The binder covers a patch of a Pseudomonas DJ-1/PfpI domain-containing protein where a helix, a strand and neighbouring loops meet. Much of this surface is hydrophobic, with polar and charged groups around it.

Target sequence: MSRIAAVSTTTSLLPKDMLDIVSFWRQAGHETCMFLCDDQAPLAHIDPVEFDALVVLGSSDTLCPLGYNESLWNSVQGFDAIKKTVAGIGTGALVLAHAGLLVGKRATCNPTPAVIADLKLHGALYSNESPVVAGWIVTATRGGTHSFAEAVLDNLAAAKAPRFHLQGATQ

Starting minibinder, 72 residues: SNLTTEEKIAKLKELIDAPDDVVEQMKEFPDDFLQFMLDELDKMSDEEIERVREQGAWRFIYLAAHKMVNSQ

Here is the predicted structure of the unmutated complex.
């Protein structure tokens, strides 16, 4: 059992998609807490000690407030620093990029020229696949909600496995 | 409640002044979420419902979804 923190805004994924993702994680035995990122009030810090994963549920808008929220940047950086699962779907991947998590890492996002350019500007190695897993970091295009939700669970399961990997394994 | 899913959607459309494109999306919502939204609106005064209509149907739907997830 893991505790998943998910962040969205009032312009994020459609409510059906959000509910499907949460239902899928809960049916797999994981707790999920939703955090609203609202421009009118700062997002509370999401402590990487209290949660096993931080998931940013992006919107169709590449320049929404979610992408520029400093408290959210600090939260995703906290999970990255201790190598806990951190994920972004759609424009949620831009949050990870802007916070510096994707430098030199393979990643994906919504496949529009402006979003791809912004991802690359922040150091990511853009991939036309979805989902993309780079260690503890998961990114996906907006349309891949189910496979994204699976990749988050697979990442959490891999994080709990105390095994050494052979040299030369994919990073 | 003994309302059908379609009856719940029709009631929600009226209460939150949902445009047709929002109503189309509500057809894909789980029945328990539709019921949760109706229960939340039942707690509201006429003045609170009017504020929901003014702020927009999508805003209410998203806030209700967050509340339902966090209450479980």

All structures and binding outcomes here are computed, and none is measured. Each variant is compared with the baseline, the best design so far, and mutations always refer to the binder.

Problem: Does I61Y+Y62F make this binder stickier to the target in the model?

Solution: No, it is predicted to be less sticky. In the baseline, both residues touch target P15, and Y62 hydrogen-bonds to the backbone of target S12 and L13. Losing the tyrosine hydroxyl may matter, but the variant has no reliable pose and neither mutation is tested alone.

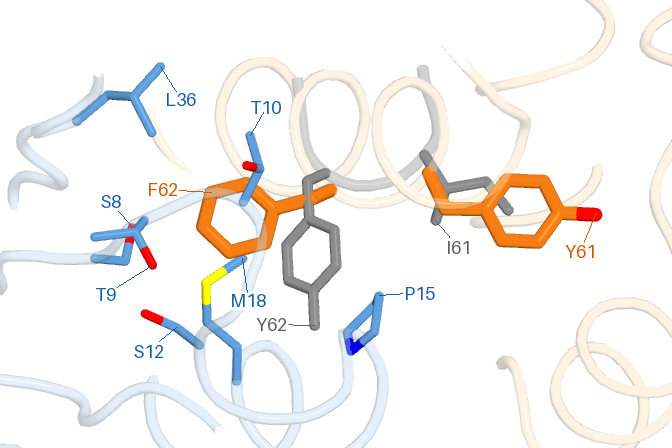
I61Y+Y62F near target T10, S12 and P15, with old side chains gray, new ones orange and target residues blue. Here and below, any dashes link polar atoms that lie close in one sampled model; the description keeps to bonds found in a majority of the models.

Problem: Is V69W likely to make the binder stickier?

Solution: No, likely less sticky. Binder V69 rests against target V22 and M34, and its backbone hydrogen-bonds to target R26. The variant cannot be placed with confidence, perhaps because tryptophan is too bulky here.

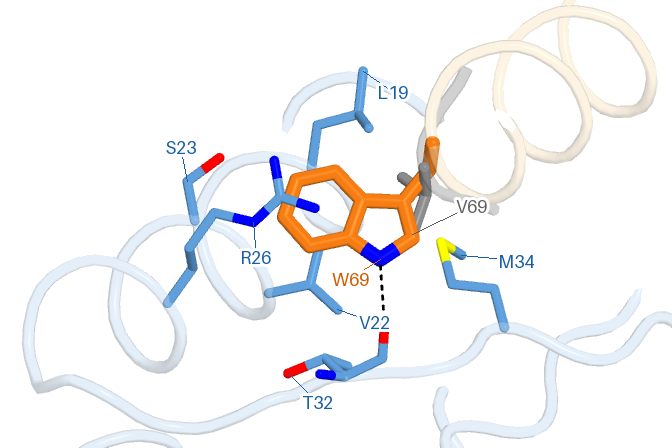
V69W beside target V22, R26 and M34.

Problem: Should we worry that A65V+M68F might wreck binding?

Solution: No, it is predicted to enhance binding greatly. Binder A65 only grazes target M18 and L19, whereas valine settles against both and P15. F68 turns a faint contact with target L19 into a firm one. Elsewhere, binder Y62 gains target M18, and binder Q72 loses its hydrogen bond to target R26. Fuller hydrophobic coverage probably explains the gain, and both mutations enter the baseline.

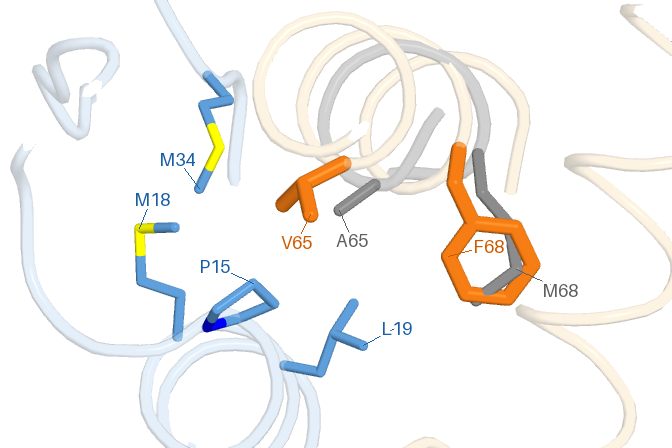
A65V+M68F with target P15, M18 and L19.

Problem: Does V65Q+N70L make the modelled binder stickier?

Solution: No, it is predicted to be far less sticky. Binder V65 sits among hydrophobic target side chains, and binder N70 hydrogen-bonds to the backbone of target M34. No dependable pose emerges. Either a polar group at 65 or the loss of one at 70 could be responsible.

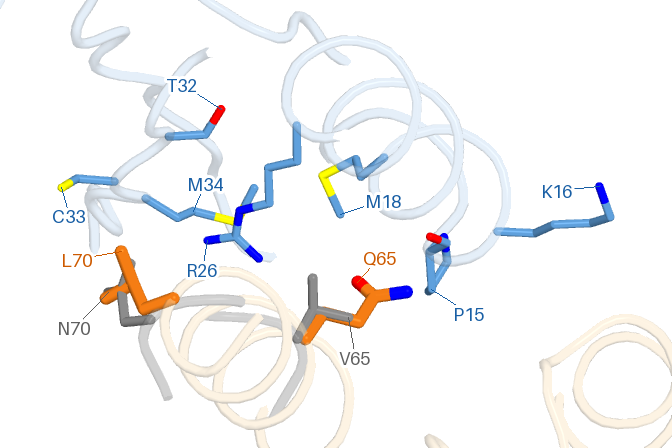
V65Q+N70L overlaid on the baseline pose, near target P15, M18 and M34.

Problem: Is V69W likely to make the current baseline stickier?

Solution: No, likely far less sticky. Tryptophan keeps valine's contacts with target V22, M34 and R26. Binder Q72 now leans on target R26, while binder P30 loses target L19. The larger ring may shift the binder, though these contacts hardly explain so large a drop.

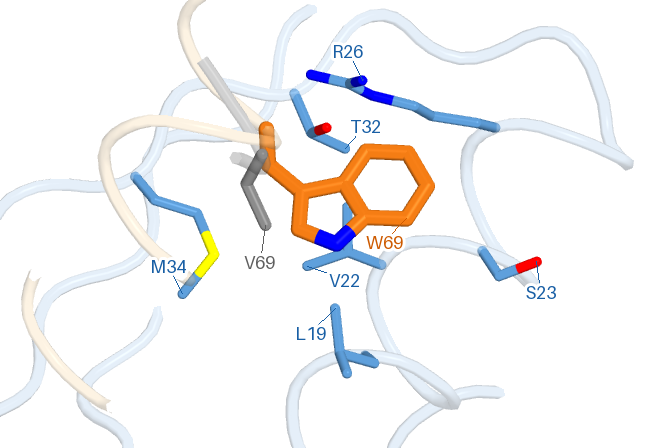
V69W among target L19, V22, R26 and M34.

Problem: Is there reason to fear that W58E+V69Y harms binding?

Solution: Yes, binding is predicted to worsen sharply. Binder W58 lies against target P15, and V69 against target V22 and M34. The variant's placement is uncertain, but a charge beside proline and a big ring at 69 are both plausible costs.

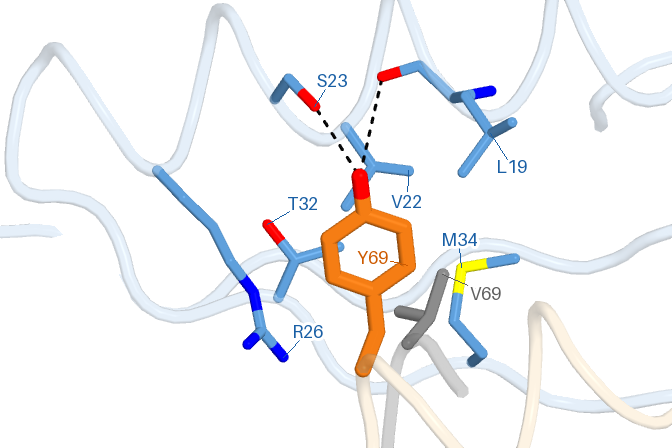
V69Y near target V22, R26 and M34.

Problem: Does W58M+H66Y make the binder stickier in the model?

Solution: Yes, it is predicted to be stickier. Methionine preserves the contact with target P15. Y66 gives up histidine's hydrogen bond to the target M34 backbone but still covers M34, F35 and L36, and binder V65 now reaches M34 too. A larger ring may suit this hydrophobic strand, although the credit cannot be divided. Both mutations carry forward.

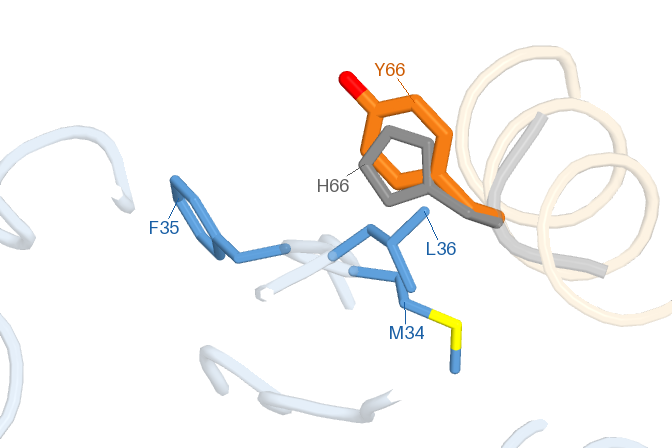
H66Y alongside target M34, F35 and L36.

Problem: Is Y62L+V69Y likely to make the binder stickier?

Solution: No, likely much less sticky. Leucine cannot reproduce the hydrogen bonds from binder Y62 to target S12 and L13, and tyrosine at 69 may crowd target V22 and M34. With no trustworthy pose, both explanations remain inferences.

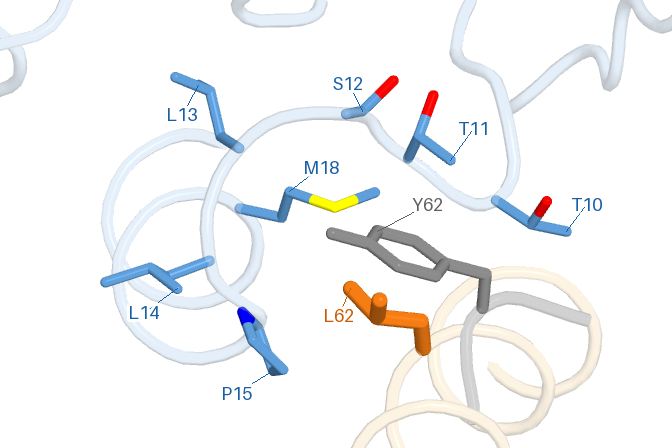
Y62L beside target T10, S12, L13 and P15.

Problem: Should we worry that V69N+N70Q might spoil binding?

Solution: Yes, predicted binding is far worse. The model finds no convincing arrangement. Asparagine would put a polar group where valine meets target V22 and M34, while the longer glutamine may misalign the hydrogen bond to the M34 backbone.

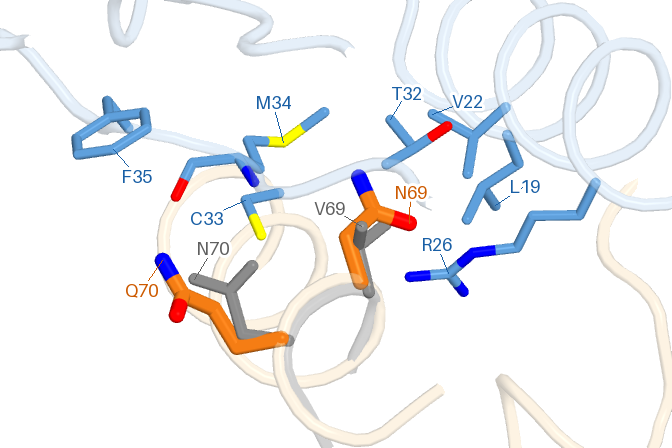
V69N+N70Q superimposed on the baseline pose, with target V22, R26 and M34.

Problem: Does L63I make the modelled binder stickier?

Solution: Yes, it is computed to be stickier. Leucine rests on target L36, which isoleucine only brushes, but binder Y62 gains contact with target S12. The differently branched side chain may let the helix sit better against that loop. L63I joins the baseline.

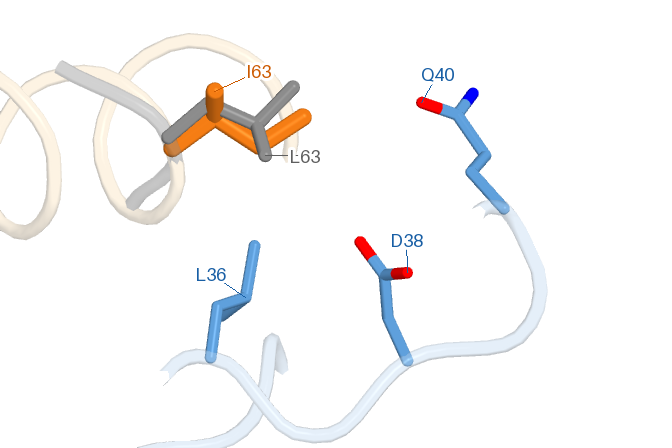
L63I near target L36, D38 and Q40.

Problem: Is P30L+N70Y likely to make the binder stickier?

Solution: No, likely far less sticky. Binder P30, in a loop, only skims target L19, whereas N70 bonds to the target M34 backbone. The variant has no reliable pose. Losing the asparagine amide, reshaping the loop, or both could account for the result.

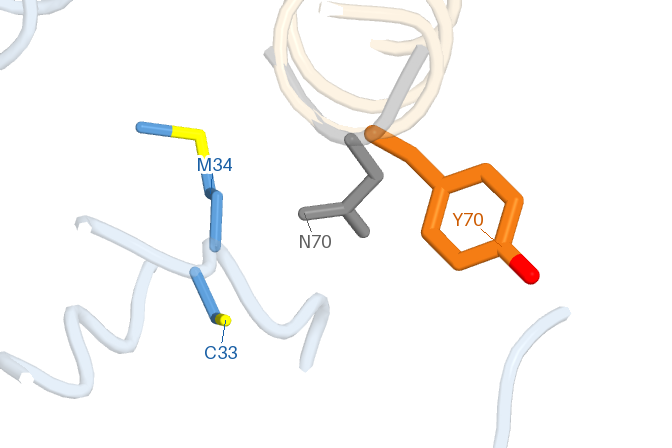
N70Y beside target C33 and M34.

Problem: Is there cause for concern that V65R might wreck binding?

Solution: Yes, binding is expected to suffer greatly. Binder V65 nestles among target P15, M18, L19 and M34. The arginine variant cannot be placed confidently, probably because this hydrophobic hollow has neither room for a long side chain nor a partner for its charge.

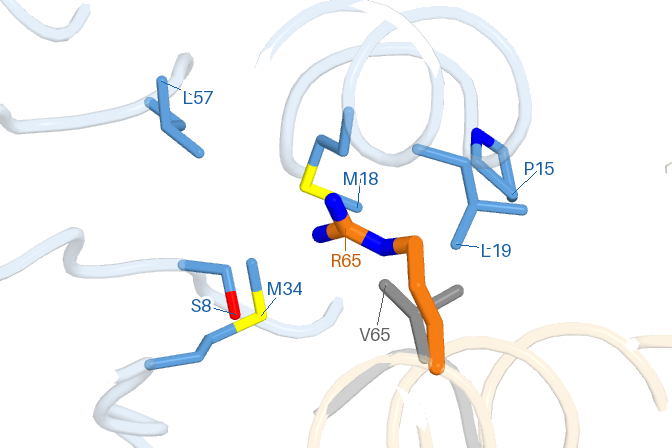
V65R overlaid on the baseline pose, among target P15, M18, L19 and M34.

Problem: Does Y62T make the binder stickier in the model?

Solution: No, it is predicted to be far less sticky. Tyrosine spans target T10, S12, L13, P15 and M18 and hydrogen-bonds to the loop backbone. Threonine retains only T10, which binder R59 now also touches. Its hydroxyl apparently lacks the reach that the ring provides.

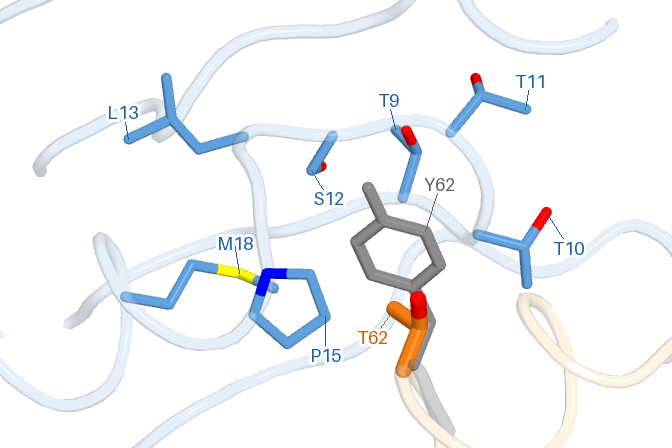
Y62T with target T10, S12, L13, P15 and M18.

Problem: Is R59H+N70M likely to make the binder stickier?

Solution: No, likely less sticky. Binder R59 forms a salt bridge with target D38 and a hydrogen bond with Q40, while histidine instead touches target T10. Methionine lies against target C33 and M34 without asparagine's backbone hydrogen bond. The new packing seems not to repay the lost polar interactions.

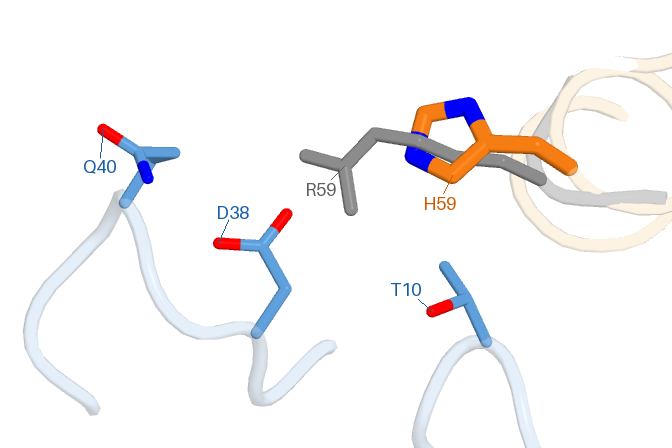
R59H near target T10, D38 and Q40.

Problem: Should we worry that N70E might damage binding?

Solution: Yes, binding is predicted to worsen greatly. Glutamate loses the hydrogen bond to the target M34 backbone and scarcely meets that residue, and binder Y62 loses its packing against target L13. Asparagine may act as a hydrogen-bond donor, a role that charged glutamate cannot fill.

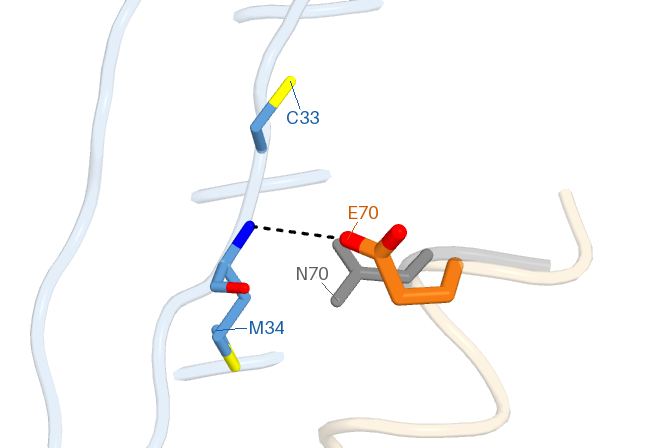
N70E next to target C33 and M34.

Problem: Does Q55H+I63L make the modelled binder stickier?

Solution: No, it is predicted to be less sticky. Binder position 55 makes no lasting target contact before or after. Restoring leucine at 63 recovers firm contact with target L36, but binder Y62 loses its packing against target S12 and L13. This fits the earlier preference for isoleucine, though Q55H may contribute.

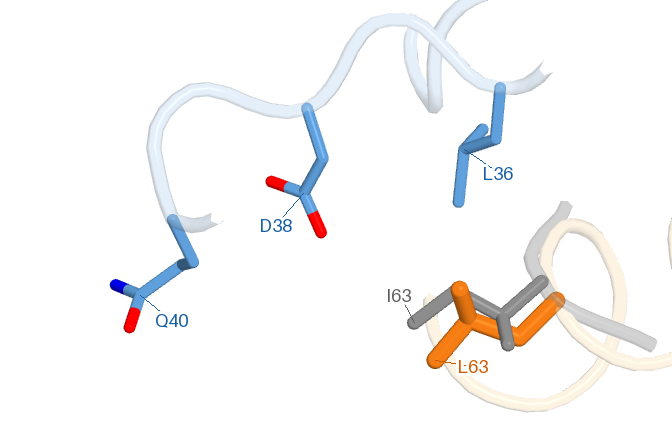
I63L with target L36, D38 and Q40.

Problem: Is N70L likely to make the binder stickier?

Solution: No, likely far less sticky. Leucine is close to asparagine in size, but it cannot make the hydrogen bond to target M34 and only grazes that residue. Binder V65 loses M34 as well, suggesting that the amide helps hold the helix against the strand.

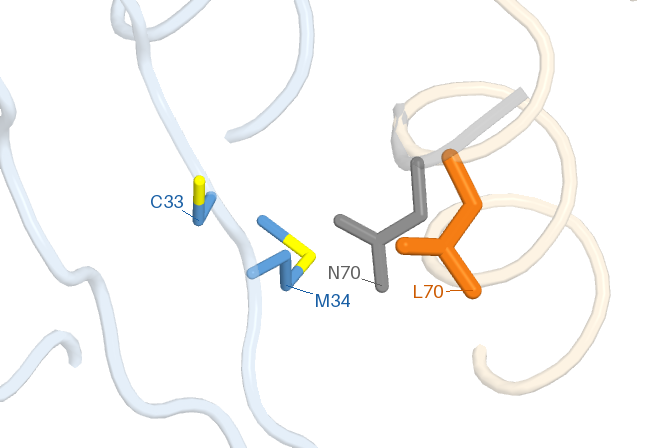
N70L near target C33 and M34.

Problem: Is there reason to fear that V69M+Q72Y harms binding?

Solution: Yes, predicted binding falls steeply. Methionine keeps valine's contacts and adds target L19, while position 72 remains marginal against target R26. Binder V65 loses target M34, so extra bulk at 69 may nudge the helix, but the contacts do not clearly account for the size of the loss.

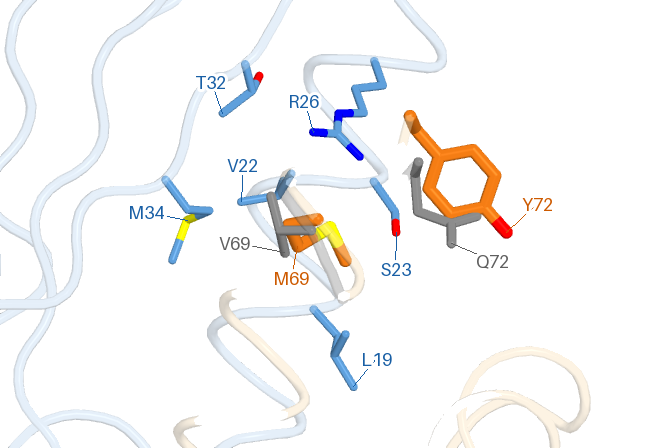
V69M+Q72Y beside target L19, V22, R26 and M34.

The best design overall carries W58M+L63I+A65V+H66Y+M68F. It is predicted to bind far better than the start, and its interface is modelled with confidence.

Final sequence: SNLTTEEKIAKLKELIDAPDDVVEQMKEFPDDFLQFMLDELDKMSDEEIERVREQGAMRFIYIAVYKFVNSQ

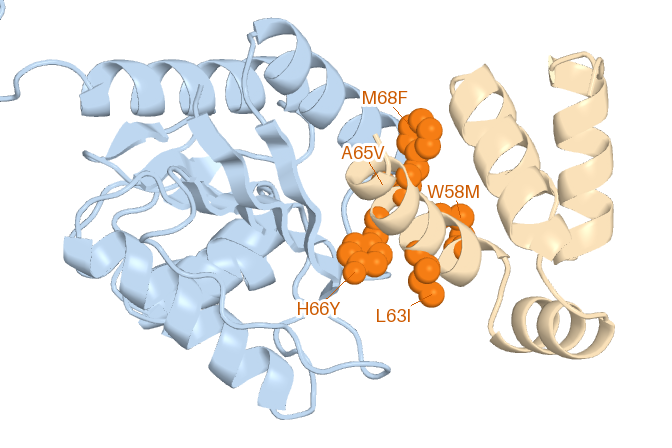
The whole final complex, with the target pale blue, the binder pale orange and side chains that differ from the start as orange spheres.

The predictions favor a binder helix that fits closely over target P15, M18, L19, V22 and M34. Compact valines suit binder positions 65 and 69, with F68 covering target L19, M58 on target P15 and Y66 along the target strand. V65 with F68, and M58 with Y66, are supported as pairs. Isoleucine is preferred to leucine at 63 despite making little direct contact.

Around this hydrophobic centre, the predictions favor specific polar anchors: tyrosine at binder 62 for the backbone of target S12 and L13, asparagine at 70 for the backbone of target M34, and probably arginine at 59 for target D38 and Q40. They argue against long polar or charged side chains at 65, extra bulk at 69, a shorter side chain at 62, and giving up the asparagine at 70.